Scientist: The target is a thioredoxin family protein from Bacillaceae.

Target sequence: MVKEISQTDISKLQTSSKKSVVFFYTPLCGTCKLASQMLKITDEALGAESIELFECNLNLHPEMAVQWEIESVPCLLFISGGKVREKLYSFRSVDYIFEKLQVFFTVK

Starting nanobody, numbered sequentially along the chain: QVQLVESGGGLVQAGGSLRLSCAASGFTSPIESSAWYRQAPGKEREWVAAILFDESLIKYADSVKGRFTISRDNAKNTVYLQMNSLKPEDTAVYYCYVVAQRIYWGQGTQVTVSA

Computed backbone of the complex, before any changes:
Amino acid sequence: MVKEISQTDISKLQTSSKKSVVFFYTPLCGTCKLASQMLKITDEALGAESIELFECNLNLHPEMAVQWEIESVPCLLFISGGKVREKLYSFRSVDYIFEKLQVFFTVK
Amino acid sequence: QVQLVESGGGLVQAGGSLRLSCAASGFTSPIESSAWYRQAPGKEREWVAAILFDESLIKYADSVKGRFTISRDNAKNTVYLQMNSLKPEDTAVYYCYVVAQRIYWGQGTQVTVSA
Repeated sequence: MVKEISQTDISKLQTSSKKSVVFFYTPLCGTCKLASQMLKITDEALGAESIELFECNLNLHPEMAVQWEIESVPCLLFISGGKVREKLYSFRSVDYIFEKLQVFFTVK
Repeated sequence: QVQLVESGGGLVQAGGSLRLSCAASGFTSPIESSAWYRQAPGKEREWVAAILFDESLIKYADSVKGRFTISRDNAKNTVYLQMNSLKPEDTAVYYCYVVAQRIYWGQGTQVTVSA
């Protein structure tokens, strides 16, 4: 389930050993709406597995832009052990995003 | 051609005040938010203050709360940072930051606070 990121969640991204994925967007971004739809379809397809999948309105969290070096929206950020593992600005297709998430959460 | 033009930096004594301006032009996507960041020598760039275009949310870093005020003038498409009770620790290059689908940075303006 995609959850809007909280301040508590942001703090945990830096220190958590868990794998997390953050979707950066802004409300007026049209391509972000399409990317969000792809992500939600993918999340449903992954099923009930406990995936830490967040969405973040970048306007409300400007500190995240510098901390994680976000250059534009939409952006899908993959974090493990407080480090960026992958950063995607092109969502391509539901199949593409599904594979990225599945690989990230199942393998090293 | 997107432009962010910063002005108002300079040298000031501790306890003094400065007002920074950042005038935005050439945007084709709606500006959604603006912010100020700063970078002191040898340090990481850090967030200072942010404001939504509609002013419904204004945020400050703890280190500047009560001393700095961010504001905007929509008619001039300009964001301001009023800096009062300045300390030597506030010495840094101050950068304007704008979100309009892409993130845009100004070139920076130097603020130097002497003892």

Colleague: Every structure and binding effect we discuss is a prediction, and none is an experimental finding.

Scientist: Would a mutant with Y to E at binder position 97 beat the starting design?

Colleague: Probably not; it is predicted to fall far short. The CDR3 tyrosine rests against target A65, and with glutamate there is no reliable binding arrangement. A charge beside that nonpolar helical residue may be costly.

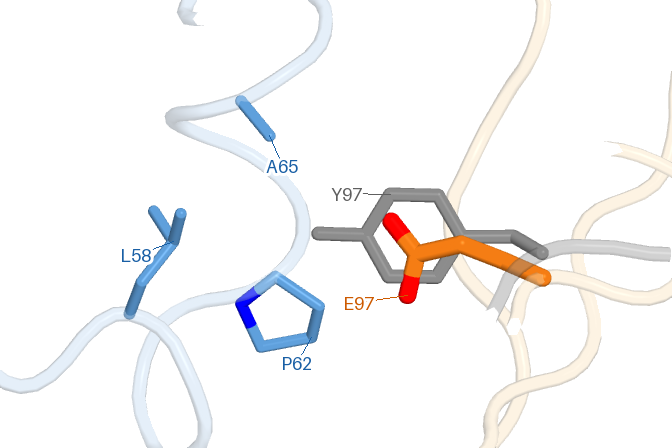
Y to E at position 97 near target L58, P62 and A65, with the old side chain gray, the new one orange and target residues blue. In every panel, a dashed line is a polar contact in that particular model; the text goes by what most predictions agree on, which may be fewer bonds.

Scientist: Does R to Y at position 102 damage the interface?

Colleague: Yes, predicted binding suffers. Either CDR3 side chain lies against target S72, so the ring finds no new partner, while binder L52 loses touch with target L60. The flexible, charged arginine may suit this polar loop better.

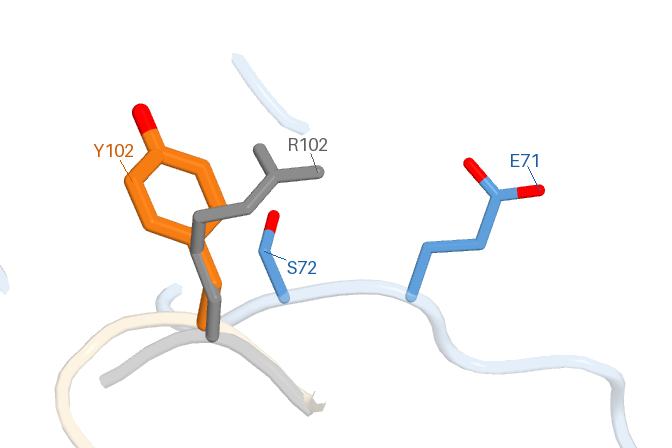
R to Y at position 102, with target E71 and S72.

Scientist: Q to G at position 101: good idea or bad?

Colleague: Neither, really; predicted binding holds steady. The CDR3 glutamine makes a backbone hydrogen bond with target V73, whereas glycine only grazes target T26, C29 and V73. Binder I103 lets go of target E71, and binder E32 no longer nestles against target T26. New contacts, from binder L57 to target L60 and binder V99 to target T26, may compensate.

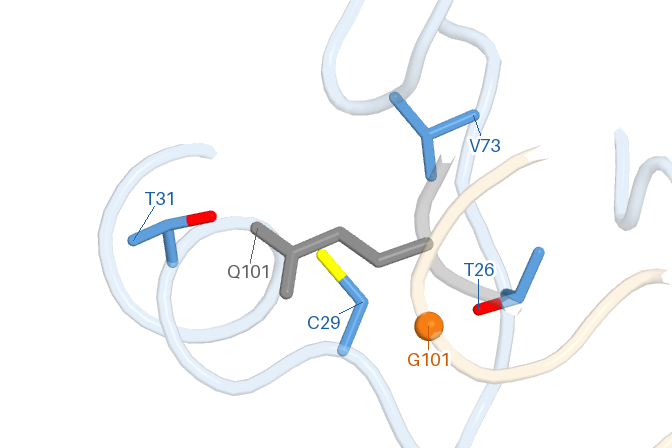
Q to G at position 101, with target T26, C29, T31 and V73.

Scientist: Would L to E at position 52 outdo the running best, still our starting design?

Colleague: Probably not; it is expected to bind less well. The CDR2 leucine covers target N59 and L60, but glutamate touches only N59. Binder P30 also leaves target L28, and the salt bridge from binder K59 to target E63 breaks. Partly burying a charge here may be the trouble.

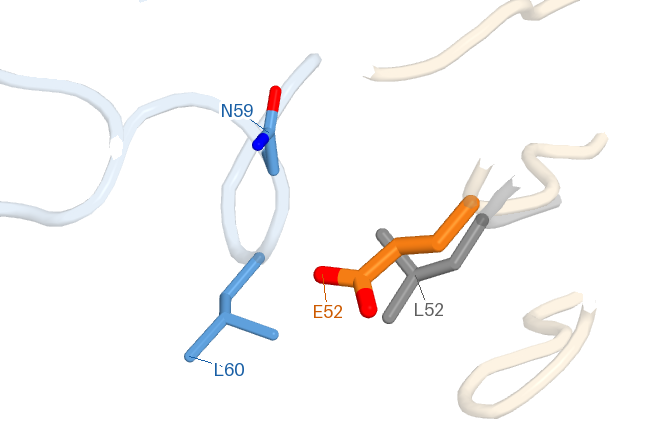
L to E at position 52, with target N59 and L60.

Scientist: Does S to A at position 33 hurt?

Colleague: Yes, binding likely suffers. The CDR1 serine hydrogen-bonds to target N59; alanine keeps the contact but has no hydroxyl for the bond, a plausible cause. Meanwhile, binder L57 replaces binder L52 against target L60.

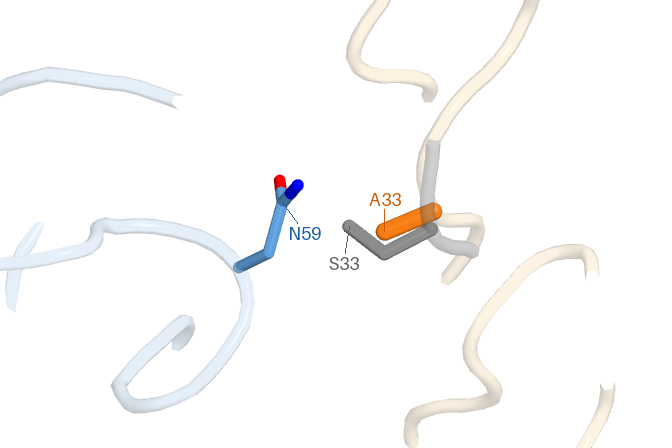
S to A at position 33, with target N59.

Scientist: And S to Q at position 33, good or bad?

Colleague: Neither; computed affinity is about level. Glutamine still sits against target N59 and hydrogen-bonds to its backbone, perhaps standing in for serine's bond. Binder L57 gains target L60, while binder E32 fits less closely against target T26.

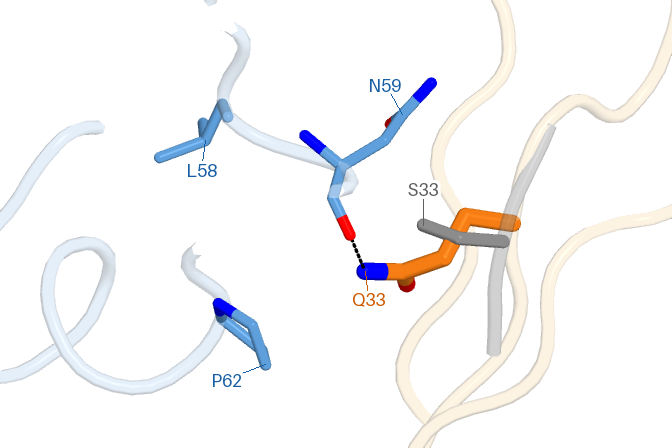
S to Q at position 33, with target L58, N59 and P62.

Scientist: Would E to G at position 55 beat the running best?

Colleague: Probably not; they are predicted to be even. Neither residue at this CDR2 position has a lasting target contact. Elsewhere, binder W47 and K59 lose their hold on target E63, while binder Y37 gains a hydrogen bond to its backbone.

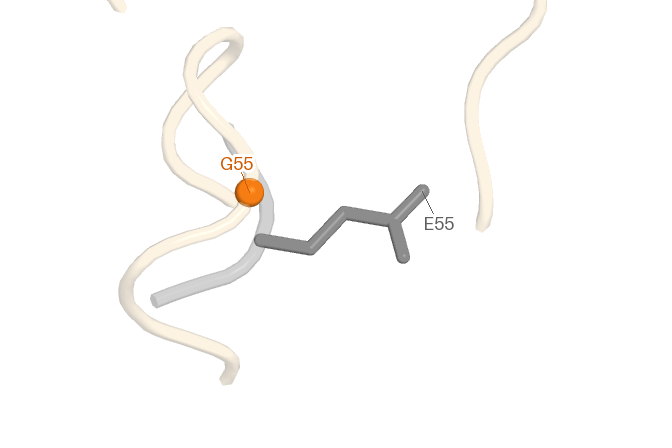
E to G at position 55, with no target residue near enough to draw.

Scientist: Is L to R at position 52 harmful?

Colleague: Yes, predicted binding suffers badly. Where leucine meets target N59 and L60, arginine leaves the complex without a dependable placement. Taken with glutamate, this suggests that the site dislikes a charge of either sign.

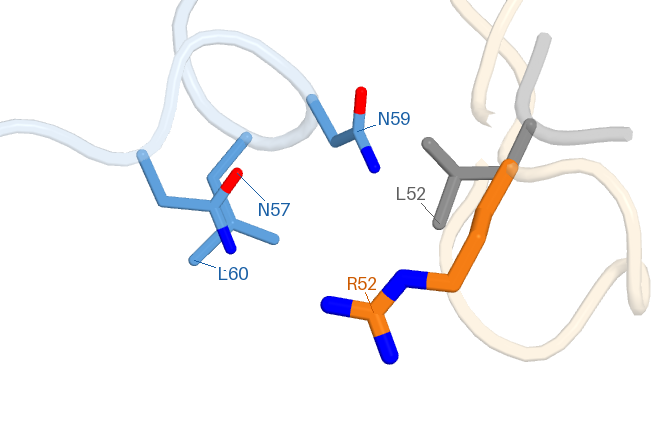
L to R at position 52, with target N57, N59 and L60.

Scientist: What about L to V at position 52, good idea or bad?

Colleague: Good idea; predicted affinity rises, and this mutant becomes the running best. Valine keeps target N59 and gives up L60, so the contacts alone don't explain the gain. A compact nonpolar side chain may simply fit more comfortably.

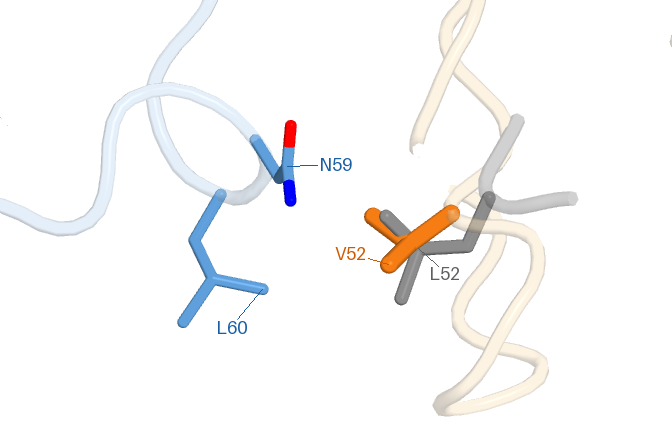
L to V at position 52, with target N59 and L60.

Scientist: With V52 carried forward, would Q to F at position 101 bind better?

Colleague: Probably not; it is expected to fall far short. In the running best, the glutamine also hydrogen-bonds to target T31. Phenylalanine keeps the backbone bond to target V73 but loses T31 and leans on target C29. Since glycine was tolerated earlier, the ring's bulk may matter more than the lost bond.

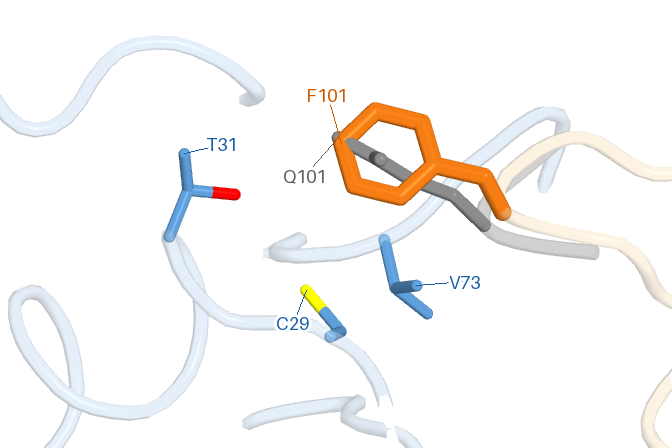
Q to F at position 101, with target C29, T31 and V73.

Scientist: Does Q to Y at position 101 damage the interface?

Colleague: Yes, modelled binding drops sharply. Tyrosine likewise keeps the backbone bond to target V73 and trades target T31 for C29, and binder Y97 slips off target P62. Even with a hydroxyl, a ring seems unwelcome here.

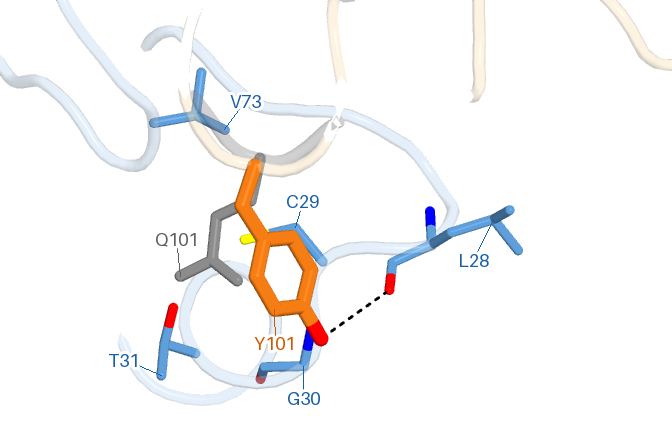
Q to Y at position 101, with target L28, C29, G30, T31 and V73.

Scientist: S to G at position 33: good or bad?

Colleague: Bad; predicted binding drops steeply. No trustworthy complex emerges. Glycine removes the side chain that touches and hydrogen-bonds to target N59, and it may also loosen CDR1.

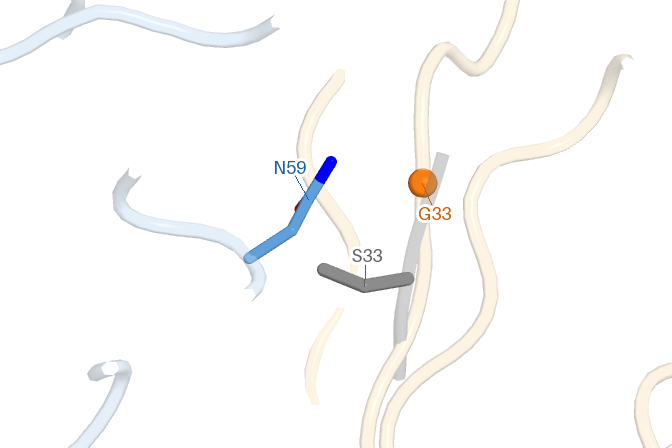
S to G at position 33, with target N59.

Scientist: Would S to T at position 33 improve on the running best?

Colleague: Probably not; it is predicted to be far weaker. Threonine keeps the hydrogen bond to target N59, but both it and binder V52 lose their snug fit against that residue. Binder F53 replaces binder P30 on target L28. Unbranched glutamine was tolerated earlier, so branching next to the backbone may disturb the fit.

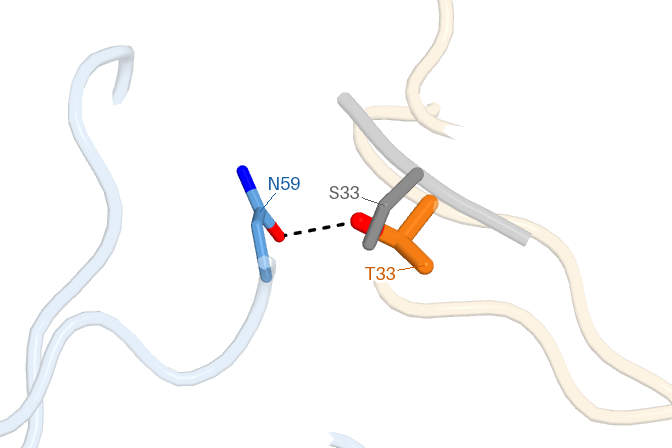
S to T at position 33, with target N59.

Scientist: Does V to L at position 99 harm binding?

Colleague: No, it likely benefits binding, and this is the new running best. The CDR3 valine only brushes target T26 and N59. Leucine reaches further and settles against both, plus target L58, although binder I103 loses L58. It probably fills space that valine leaves empty.

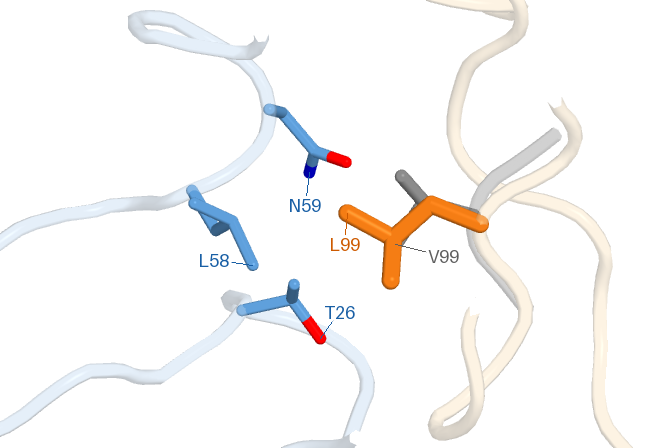
V to L at position 99, with target T26, L58 and N59.

Scientist: Keeping V52 and L99, is L to Y at position 57 good or bad?

Colleague: Neither; predicted binding holds steady, so leucine stays. Both CDR2 side chains rest on target L60, and the larger ring picks up nothing further.

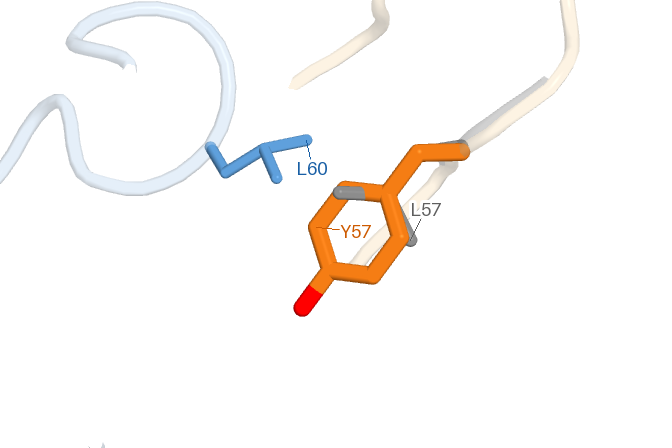
L to Y at position 57, with target L60.

Scientist: Would Y to S at position 97 beat the running best?

Colleague: Most likely, yes; it is predicted to bind better and takes over as the running best. Tyrosine here lies against target P62 and A65, while serine makes no persistent contact, so the contacts don't account for the gain. Perhaps a small neutral residue relieves crowding. The ring looks dispensable, which points to charge as the earlier problem with glutamate.

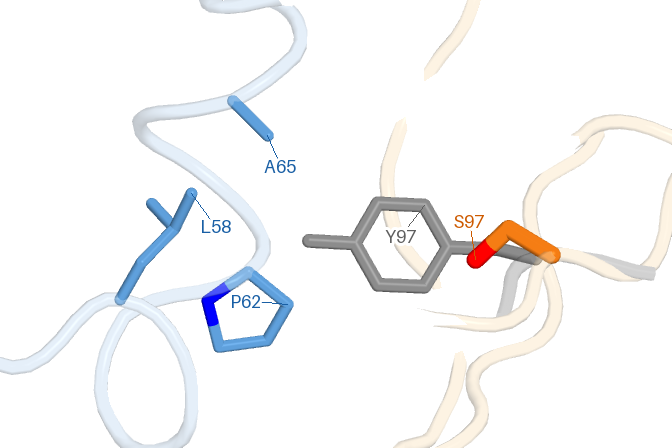
Y to S at position 97, with target L58, P62 and A65.

Scientist: With S97 added, does E to I at position 32 damage the interface?

Colleague: Yes, binding likely suffers severely. The CDR1 glutamate hydrogen-bonds to target T26, N59 and the backbone of L28, and fits against T26 and L28. Isoleucine's side chain can make none of those bonds, and no convincing binding mode remains.

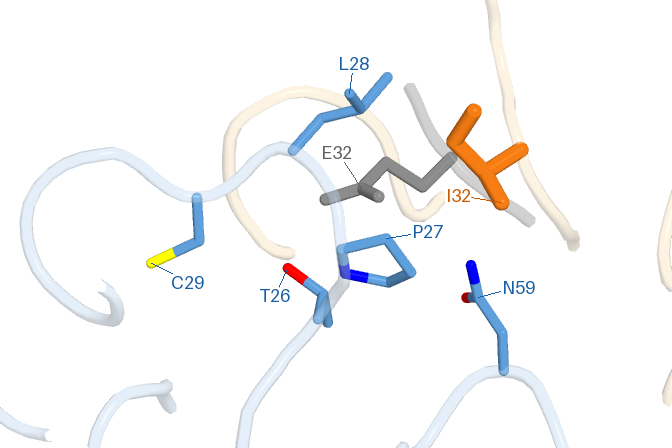
E to I at position 32, with target T26, P27, L28, C29 and N59.

Scientist: And E to N at position 32, good idea or bad?

Colleague: Bad idea; computed affinity falls a long way. Asparagine still touches target T26 and L28 and bonds to T26, but loses the bonds to target N59 and the L28 backbone. Binder S33 and Q101 fit less closely against target N59 and V73, respectively, and binder K59 loses its salt bridge. Polarity alone seems insufficient without glutamate's reach or charge.

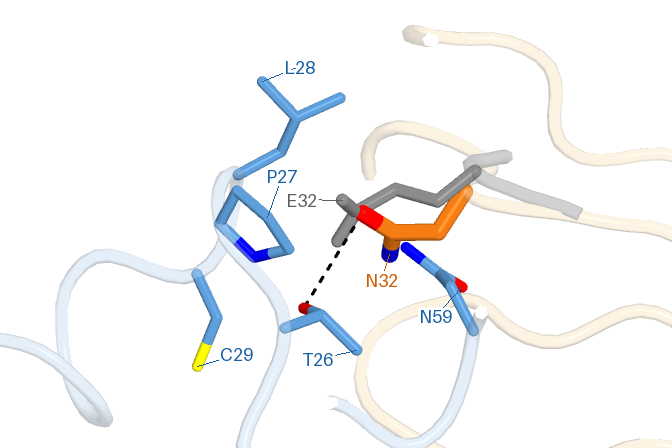
E to N at position 32, with target T26, P27, L28, C29 and N59.

Scientist: Which design is best overall?

Colleague: The one combining L to V at position 52, V to L at position 99 and Y to S at position 97. It is predicted to bind far better than the start, with a confidently modelled interface.

Final sequence: QVQLVESGGGLVQAGGSLRLSCAASGFTSPIESSAWYRQAPGKEREWVAAIVFDESLIKYADSVKGRFTISRDNAKNTVYLQMNSLKPEDTAVYYCSVLAQRIYWGQGTQVTVSA

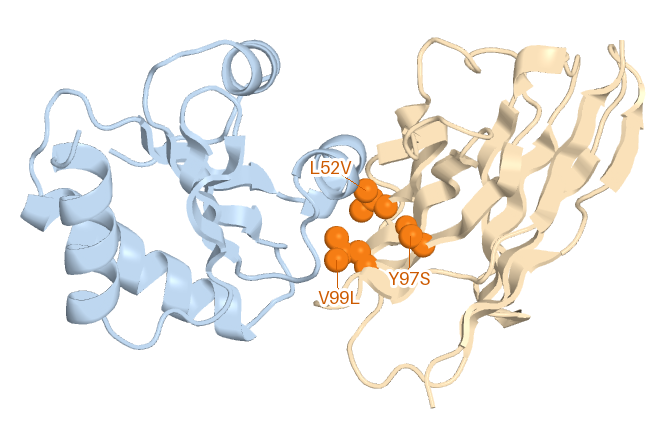
The whole final complex, with the target pale blue, the binder pale orange and side chains that differ from the start as orange spheres.

Scientist: So what does this target want from a binder?

Colleague: The predictions favor a polar anchor with well-sized nonpolar neighbors. Binder E32 bonds to target T26, L28 and N59, and binder S33 supports it at N59. Around them, the binder does best with a compact valine at 52, a space-filling leucine at 99 and a small neutral serine at 97. In CDR3, binder Q101 and I103 form backbone bonds with target V73 and E71, Q101 also bonds to target T31, and arginine is preferred over tyrosine at binder 102.

Binder Y37, W47, A50 and W105 cover the target's helical patch of P62, E63 and V66, and binder K59 pairs with target E63, though no substitution tests those positions. Binder positions 55 and 57 tolerate the changes tried.

On the binder, the predictions argue against isoleucine or asparagine at 32, alanine, glycine or threonine at 33, either charge at 52, glutamate at 97 and aromatic rings at 101.